# Side-chain swaps in an antibody Fv against an archaeal hydrogenase subunit D domain

The target was the F420-non-reducing hydrogenase iron-sulfur subunit D domain-containing protein from unclassified Theionarchaea.

Target sequence: MSKIVAFVCKWCARTGVELAEYEQFEYPEDFTVIYVNCTGRIDVQLILKTLEKVDGVLICGCHLGDDHYLNGNYKTLKKVLLTKKLLEQMGINPKRLRLEWISSTEAQKFTRITREMKREIDALRNE

Starting Fv, with heavy (HC) and light (LC) chains each numbered sequentially: VH: EVQLVQSGAEVKKPGSSVKVSCKASGYTFTDYYMHWVRQAPGQGLEWIGEINSESGKTNYNQKFKDRATLTVDKSTSTAYMELSSLRSEDTAVYYCARGYLFYGLVVGADIWGQGTLVTVSS VL: DIQMTQSPSSVSASVGDRVTITCKASQGIDSFDAWYQQKPGKSPKLLIYAFNNLQSGVPSRFSDSGSGTDFTLTISSLQPEDFATYFCQQRNAYSMTFGGGTKVEIK

Here is the predicted structure of the unmutated complex.
């Protein structure tokens, strides 16, 4: 069983994840969800240290288009891109790190992206 | 095939207003932001603001917030920039430009209109 | 507001030369860079965005590097068609700001 950590923004992405849990939109047991105040504050070292212990990291930021969240989204994307570049230099597949934007009403999207990522991570473990 | 076509050159007096149009074609207008950028003669580029073509929500450079108004007409795929209380230093070429999306975030502008010269003189 | 200081304001170079243009942001590392080429009488053309991503159709002699607040556009071997003015740009959640421009003249 793969071990995947999902860092989830608590403002709107958390509501979508909690809706999935309450509405029984199942997502893989491989995922451990950790809620954070702002995904833009997740530093590169935290992501790298987490990947030393788990098979994948998923970052779920708030959905685009809300001005209150846009600064966090830019910070998050920049850090994810930097981290993927560092993973490549270390010989680690950058697909072990994934970024998604999720709104409070997108429980089905969370289920879909987590199932997709599980398949990708399972495939990477078998290489 | 993706094009932004702007209205023609204008000559204005100080204190008046100008409204420049920008008609988009070749793409889904509401999927992108529209930016407005000006360039005074012999000078660099200055961002005026942006508008979400779907929602109509705007974000302005603070320098222009009290004088610039950005709007869209989704039915004609046309963006508008209106600048009021014109002064001679507003003489510039005004461009519309489509926001370039990278992971869903605007990071630049990939398609530019041909520019509209606005001359402000007495 | 983030200010972009671009240097040099102009450069005169020969075909085949390596040309380097720099931009410095007044603050912040939470923005994306982009670079534009503008030829006389024409609209700006996007060359590079977000950490050295070349726009479709842009020759590989153009590259972007940088960290923190410093960004650099490099033309590895200047060609006659590269005569133009170049602008850097930053983009964050709130604004888009351009550098003052660098005019590249072919000797």
């Amino acid at each position: 069983m793969s071990k995947i950590v999902a860092f989830v923004c608590k403002w709107c992405a958390r509501t979508g994840v909690e809706l999935a849990e309450y509405e029984q939109f199942e997502y893989p047991e491989d995922f451990t969800v950790i809620y954070v105040n702002c995904t833009g504050r997740i530093d590169v070292q935290l992501i790298l240290k987490t990947l030393e212990k788990v098979d994948g990291v998923l970052i779920c930021g708030c959905h685009l288009g809300d001005d209150h969240y846009l600064n966090g989204n830019y910070k998050t994307l920049k850090k994810v891109l930097l981290t993927k570049k560092l993973l490549e230099q270390m010989g680690i597949n950058p697909k072990r790190l994934r970024l998604e934007w999720i709104s409070s009403t997108e429980a089905q999207k969370f289920t879909r992206i987590t199932r997709e990522m599980k398949r990708e991570i399972d495939a990477l473990r078998n290489e | 095939e993706v094009q932004l076509v702007q209205s023609g050159a204008e000559v204005k007096k100080p204190g008046s207003s100008v409204k420049v149009s920008c008609k988009a074609s070749g793409y889904t207008f509401t999927d992108y932001y529209m930016h407005w950028v000006r360039q005074a003669p012999g000078q660099g580029l200055e961002w005026i603001g942006e508008i979400n073509s779907e929602s109509g929500k705007t974000n302005y450079n603070q320098k222009f917030k009290d004088r610039a108004t950005l709007t869209v007409d989704k039915s004609t795929s046309t963006a508008y920039m209106e600048l009021s209380s014109l002064r001679s230093e507003d003489t510039a070429v005004y461009y519309c430009a489509r926001g370039y999306l990278f992971y869903g975030l605007v990071v630049g502008a990939d398609i530019w209109g041909q520019g509209t010269l606005v001359t402000v003189s007495s | 507001d983030i200010q972009m200081t671009q240097s040099p304001s102009s450069v005169s170079a020969s075909v085949g030369d390596r040309v380097t243009i720099t931009c410095k942001a007044s603050q912040g590392i939470d923005s994306f860079d982009a670079w534009y080429q503008q030829k006389p009488g024409k609209s700006p053309k996007l060359l590079i965005y977000a950490f050295n991503n070349l726009q479709s159709g842009v020759p590989s002699r153009f590259s972007d590097s940088g960290s923190g607040t410093d960004f650099t556009l490099t033309i590895s071997s200047l060609q006659p068609e590269d005569f133009a003015t170049y602008f850097c740009q930053q983009r964050n959640a709130y604004s888009m700001t351009f550098g003052g421009g660098t005019k590249v003249e072919i000797k």

None of these antibodies was made or assayed; all structures and binding effects were predicted.

## 1. HC Y103D

Set against the starting Fv, the first reference, HC Y103D was predicted to bind far more weakly. In CDR-H3, the tyrosine had rested on target L77 and L81 and formed a backbone hydrogen bond with target W101. The mutant could not be placed reliably, perhaps because a short, charged aspartate suited those helical leucines poorly.

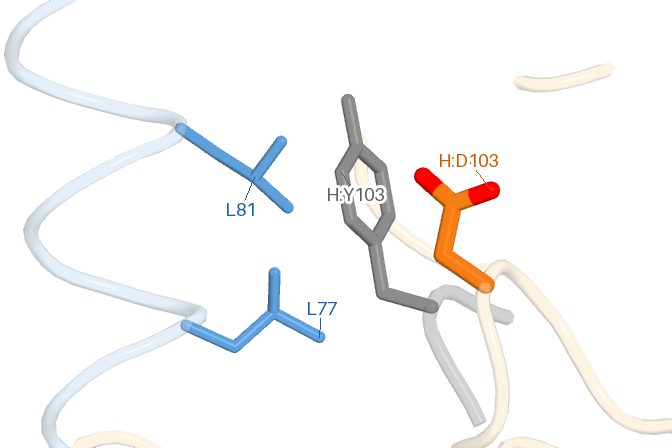
HC Y103D overlaid on the reference pose near target L77 and L81, with the old side chain gray, the new orange and target residues blue. Each close-up shows one of several predicted models, with close polar atoms joined by dashes; the text counts only contacts that most of the models share.

## 2. HC Y103W/L105Y

The predicted effect of HC Y103W/L105Y was much weaker binding. HC Y103 had covered target L77 and L81, while HC L105 had nestled among target L64, N73, Y74 and L77. No convincing complex emerged. Two enlarged side chains may have crowded the site, though neither could be blamed alone.

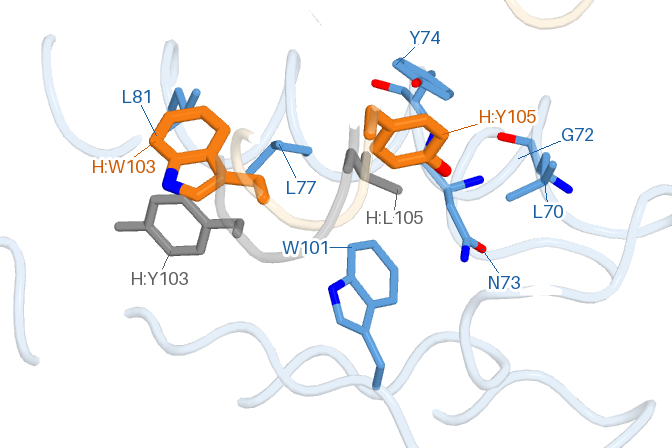
HC Y103W/L105Y overlaid on the reference pose, with target N73, Y74, L77, L81 and W101.

## 3. HC F102M/LC S31K

In the model, HC F102M/LC S31K appeared to compromise binding severely. HC F102 had leaned on target L81, and LC S31 had shared a backbone hydrogen bond with target K78. The mutant's position was uncertain. Losing the ring or bringing two lysines together could each have been costly.

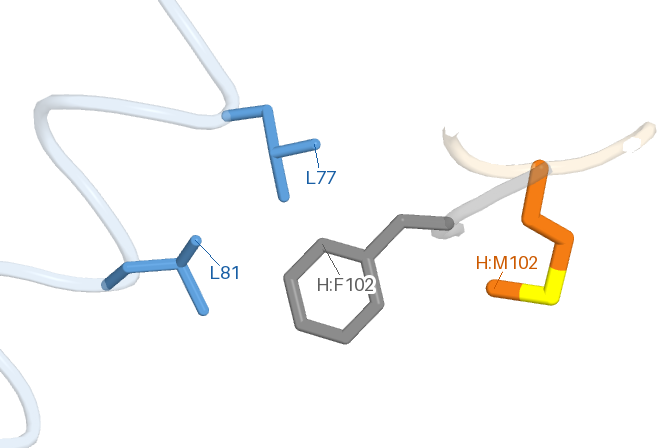
HC F102M overlaid on the reference pose, beside target L77 and L81.

## 4. HC G104W

For HC G104W, predicted binding deteriorated sharply relative to the reference. This CDR-H3 glycine had only grazed target L64, yet tryptophan left no dependable pose. The loop may have lacked room for an indole, or needed a backbone shape that glycine adopts easily.

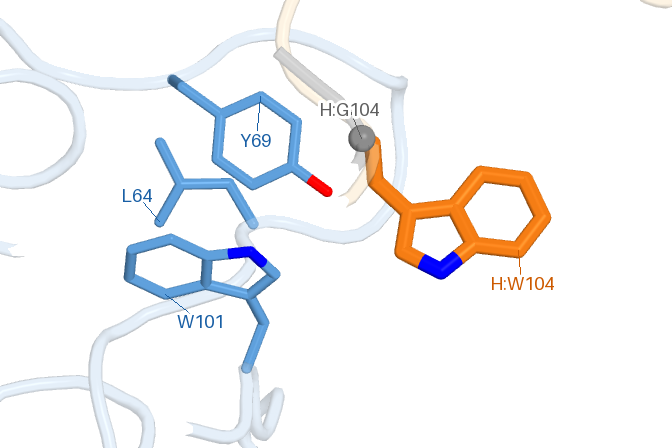
HC G104W with target L64, Y69 and W101.

## 5. LC F32E

Swapped into the reference, LC F32E greatly impaired modelled binding. The CDR-L1 phenylalanine had lain across target Y74, L77, K78 and L81, and the mutant found no settled placement. Even with a lysine nearby, burying a carboxylate on this largely nonpolar helix face was probably unfavorable.

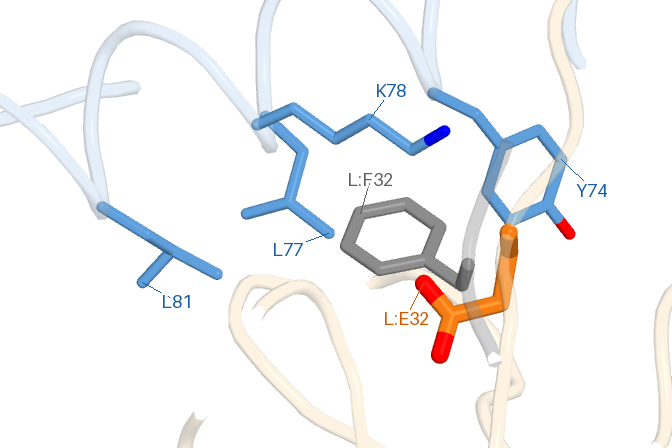
LC F32E with target Y74, L77, K78 and L81.

## 6. LC R91G

Compared with the reference, LC R91G was far inferior in computed binding. The CDR-L3 arginine had both pressed against target Y74 and hydrogen-bonded to it. Glycine, which gave no trustworthy pose, had no side chain to offer and may also have loosened the loop.

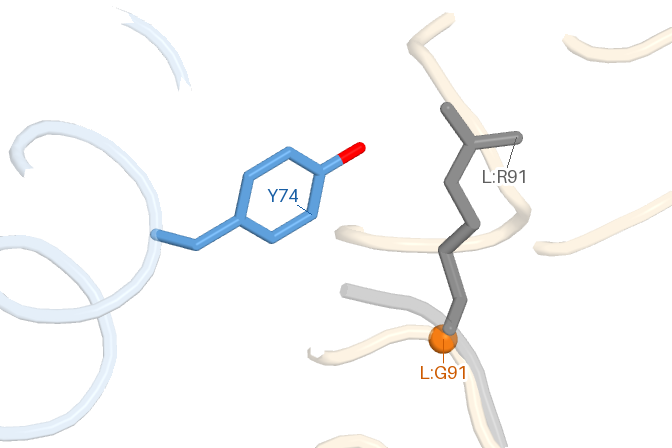
LC R91G overlaid on the reference pose, next to target Y74.

## 7. HC Y103I/LC D30L

The expected effect of HC Y103I/LC D30L was much weaker binding. HC Y103 had met target L77 and L81, and LC D30 had sat against target K75. New contacts could not be assigned. The swaps removed both an aromatic ring and an acid near a lysine, and either loss might have mattered.

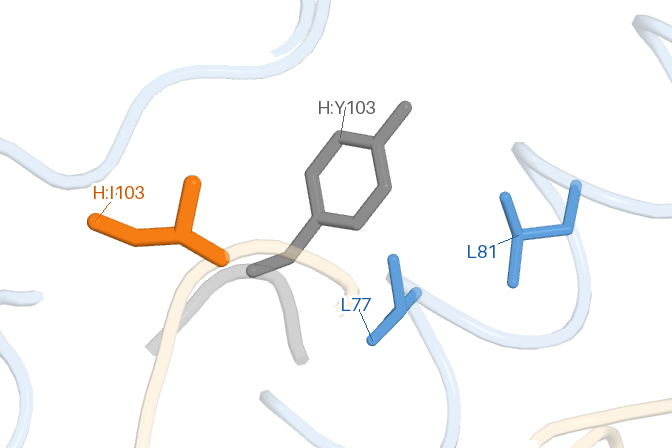
HC Y103I overlaid on the reference pose, with target L77 and L81.

## 8. LC A93G

By the predictions, LC A93G appeared neutral. Alanine had fitted against target L70, N71 and Y74, which glycine merely brushed, and LC R91 lost its packing against target Y74. Possibly in compensation, HC L105 reached target W101 and LC D30 gained a backbone hydrogen bond with target K78. The starting Fv remained the reference.

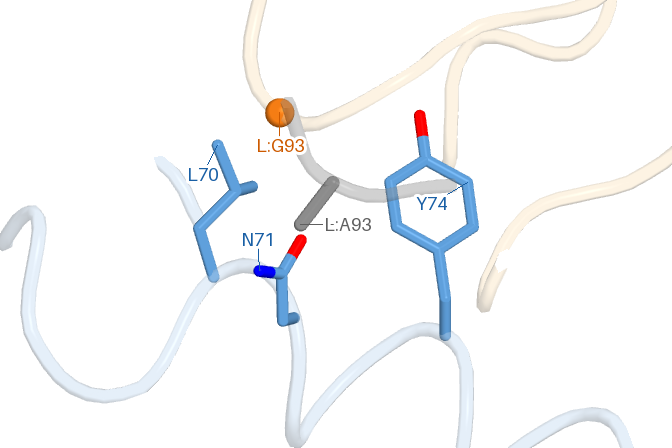
LC A93G with target L70, N71 and Y74.

## 9. HC L105E/LC Y94F

With HC L105E/LC Y94F, modelled binding deteriorated steeply. HC L105 had contacted target L64, N73, Y74 and L77, and LC Y94 had touched target N71. No credible bound arrangement emerged. A charge in the leucine's mostly hydrophobic niche was a plausible cause, although the swaps were not separated.

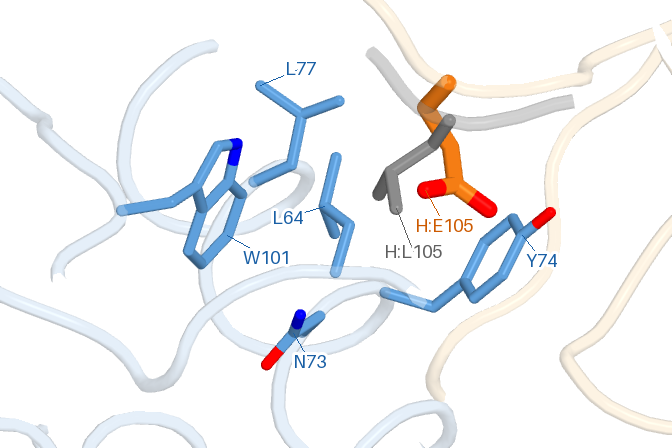
HC L105E overlaid on the reference pose, among target L64, N73, Y74, L77 and W101.

## 10. LC F32L

Introduced into the reference, LC F32L boosted predicted binding. Leucine kept the ring's contacts with target Y74, L77 and K78 but gave up L81, while HC Y103 traded target L81 for the strand residue L99. Unlike glutamate, leucine preserved the nonpolar character, and its smaller size may have let CDR-H3 settle differently. This mutant became the reference.

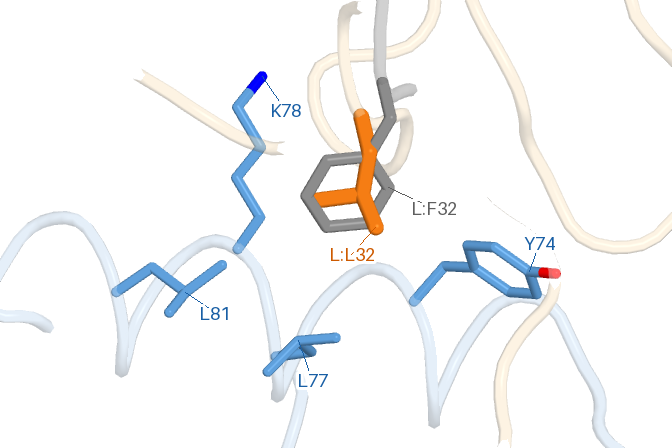
LC F32L with target Y74, L77, K78 and L81.

## 11. LC N92D

Set against the new reference, LC N92D was indistinguishable in predicted binding. Asparagine had skimmed target Y74; aspartate skimmed both Y74 and K78. LC D30 shifted from target K75 to K78 and K79, forming a salt bridge with the latter. However, LC I29 lost its backbone hydrogen bond with target K78, and LC L32 its packing against target Y74. These changes seemingly cancelled, and the swap was not kept.

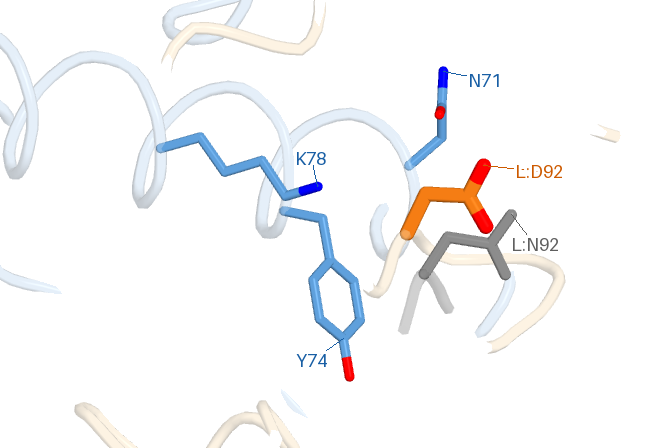
LC N92D with target N71, Y74 and K78.

## 12. LC R91F

The predicted effect of LC R91F was weaker binding. Arginine had lain against target Y74, whereas phenylalanine held no consistent target contact. Together with the glycine result, this suggested that a long, flexible or positively charged side chain served better here.

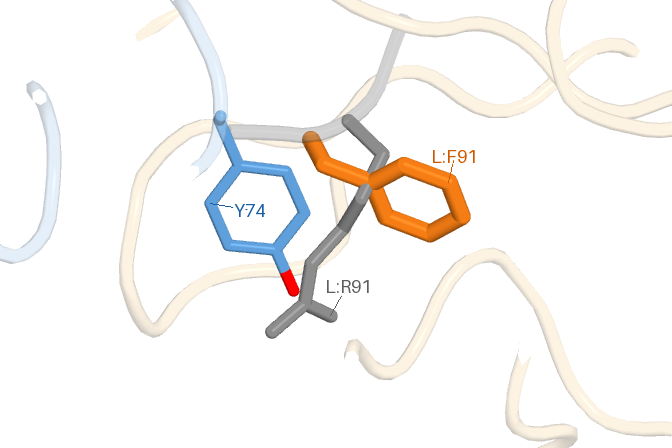
LC R91F with target Y74.

## 13. HC Y103I

In the calculations, HC Y103I alone appeared to compromise binding badly. Tyrosine had spanned target L77 and L99, with a backbone hydrogen bond to target W101; isoleucine yielded no reliable complex. Hydrophobicity alone seemed insufficient, perhaps because a short, branched side chain could not match the ring's reach.

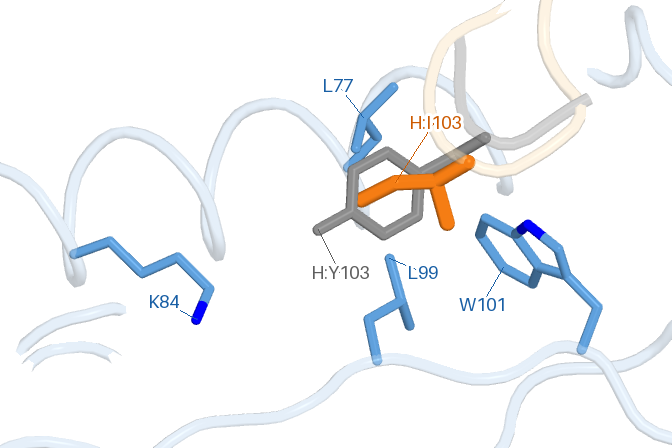
HC Y103I with target L77, K84, L99 and W101.

## 14. HC L105M/LC L32G

For HC L105M/LC L32G, computed binding fell far below the reference. Both leucines had touched target Y74 and L77, with HC L105 also reaching target Y69, N73 and W101, and LC L32 target K78. The mutant's pose was unresolved. Glycine was the more drastic change chemically, but methionine could also have contributed.

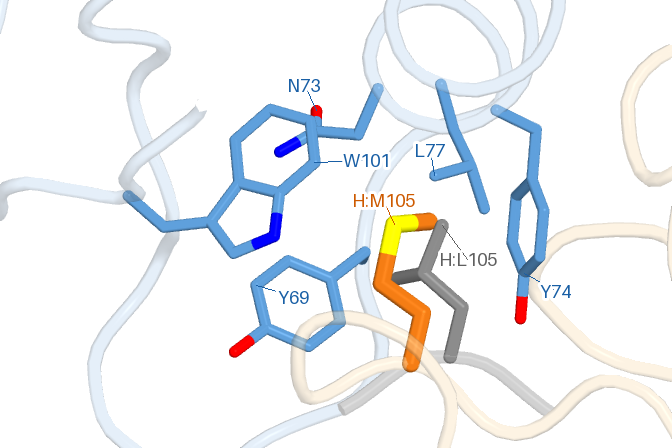
HC L105M with target Y69, N73, Y74, L77 and W101.

## 15. LC F51W/N92D

Swapped into the reference, LC F51W/N92D did not appreciably alter predicted binding. In CDR-L2, tryptophan retained phenylalanine's contacts with target K78, L81 and L82, adding packing and a backbone hydrogen bond at target K85. LC position 92 still only grazed target Y74. The extra contacts brought no evident benefit, for reasons that were unclear, and neither swap was kept.

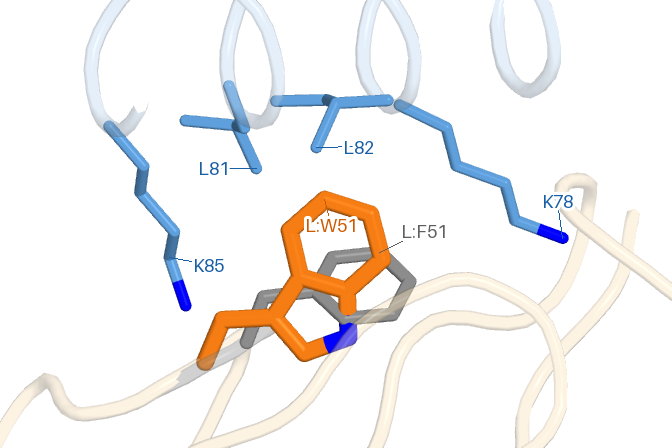
LC F51W with target K78, L81, L82 and K85.

## 16. LC I29D/R91K

Compared with the reference, LC I29D/R91K was superior in modelled binding. LC I29 had made a backbone hydrogen bond with target K78; aspartate instead formed a salt bridge with target K75. LC K91 lay against target Y74, as arginine had. Charge pairing with the lysine-rich helix was a reasonable explanation, but neither swap was tried alone. Both entered the reference.

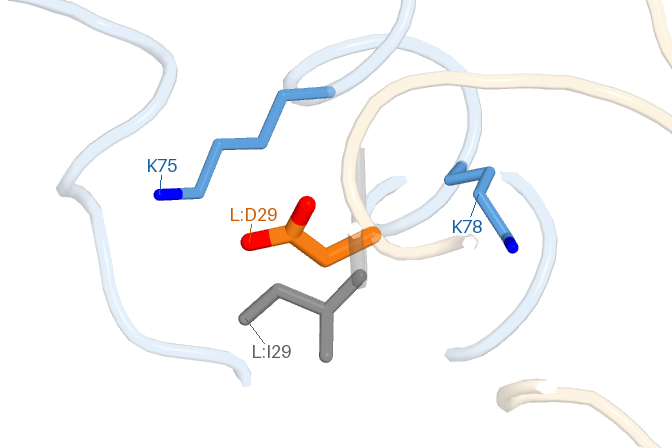
LC I29D with target K75 and K78.

## 17. LC S31Y/L32F

The expected effect of LC S31Y/L32F was weaker binding. LC Y31 kept serine's backbone hydrogen bond with target K78, LC D29 gained one and LC G28 lost one. The restored LC F32 regained target L81, HC Y103 moved from target L99 back to L81, and LC K91 lost its packing against target Y74. This echoed the earlier preference for leucine, though the new tyrosine may have shared responsibility. The reference stood.

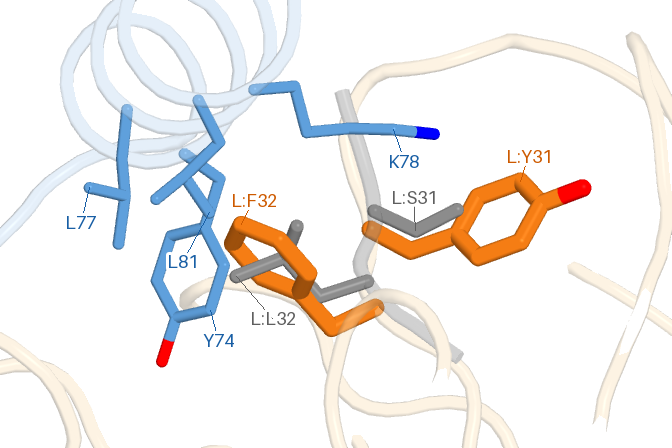
LC S31Y/L32F with target Y74, L77, K78 and L81.

## The resulting design and what the target favored

The best design carried LC I29D/F32L/R91K and was predicted to bind far better than the start, with moderate confidence in its modelled interface.

Final sequence: VH: EVQLVQSGAEVKKPGSSVKVSCKASGYTFTDYYMHWVRQAPGQGLEWIGEINSESGKTNYNQKFKDRATLTVDKSTSTAYMELSSLRSEDTAVYYCARGYLFYGLVVGADIWGQGTLVTVSS VL: DIQMTQSPSSVSASVGDRVTITCKASQGDDSLDAWYQQKPGKSPKLLIYAFNNLQSGVPSRFSDSGSGTDFTLTISSLQPEDFATYFCQQKNAYSMTFGGGTKVEIK

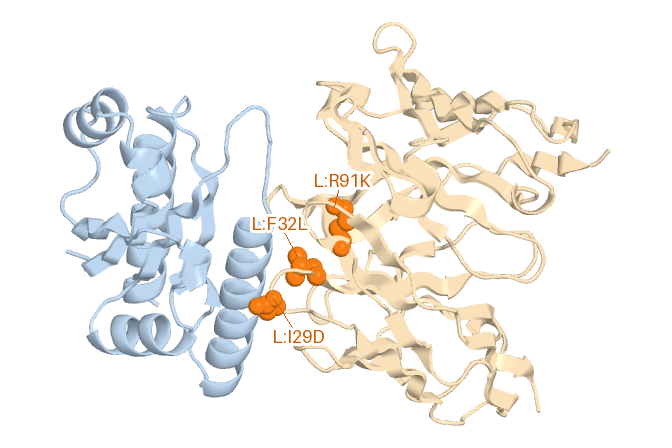
The whole final complex, with the target pale blue, the binder pale orange and side chains differing from the start as orange spheres.

The predictions favored nonpolar coverage of the target helix around Y74, L77 and L81. HC F102, Y103 and L105 supplied much of it, with the tyrosine and leucine extending to target strand residues L99 and W101, and glycine preferred over tryptophan between them. On the light chain, leucine suited position 32 best, and phenylalanine sufficed at 51.

Around this core, the favored design paired an acid at LC 29, facing target K75, with a long basic side chain at LC 91, against target Y74. Backbone hydrogen bonds linked HC V106 to target Y74 and LC G28 and S31 to target K78, while LC D30, N92, A93 and Y94 gathered around target N71.

The predictions argued against acids in the nonpolar core, replacing HC Y103, adding bulk at HC G104, and glycine or phenylalanine at LC 91.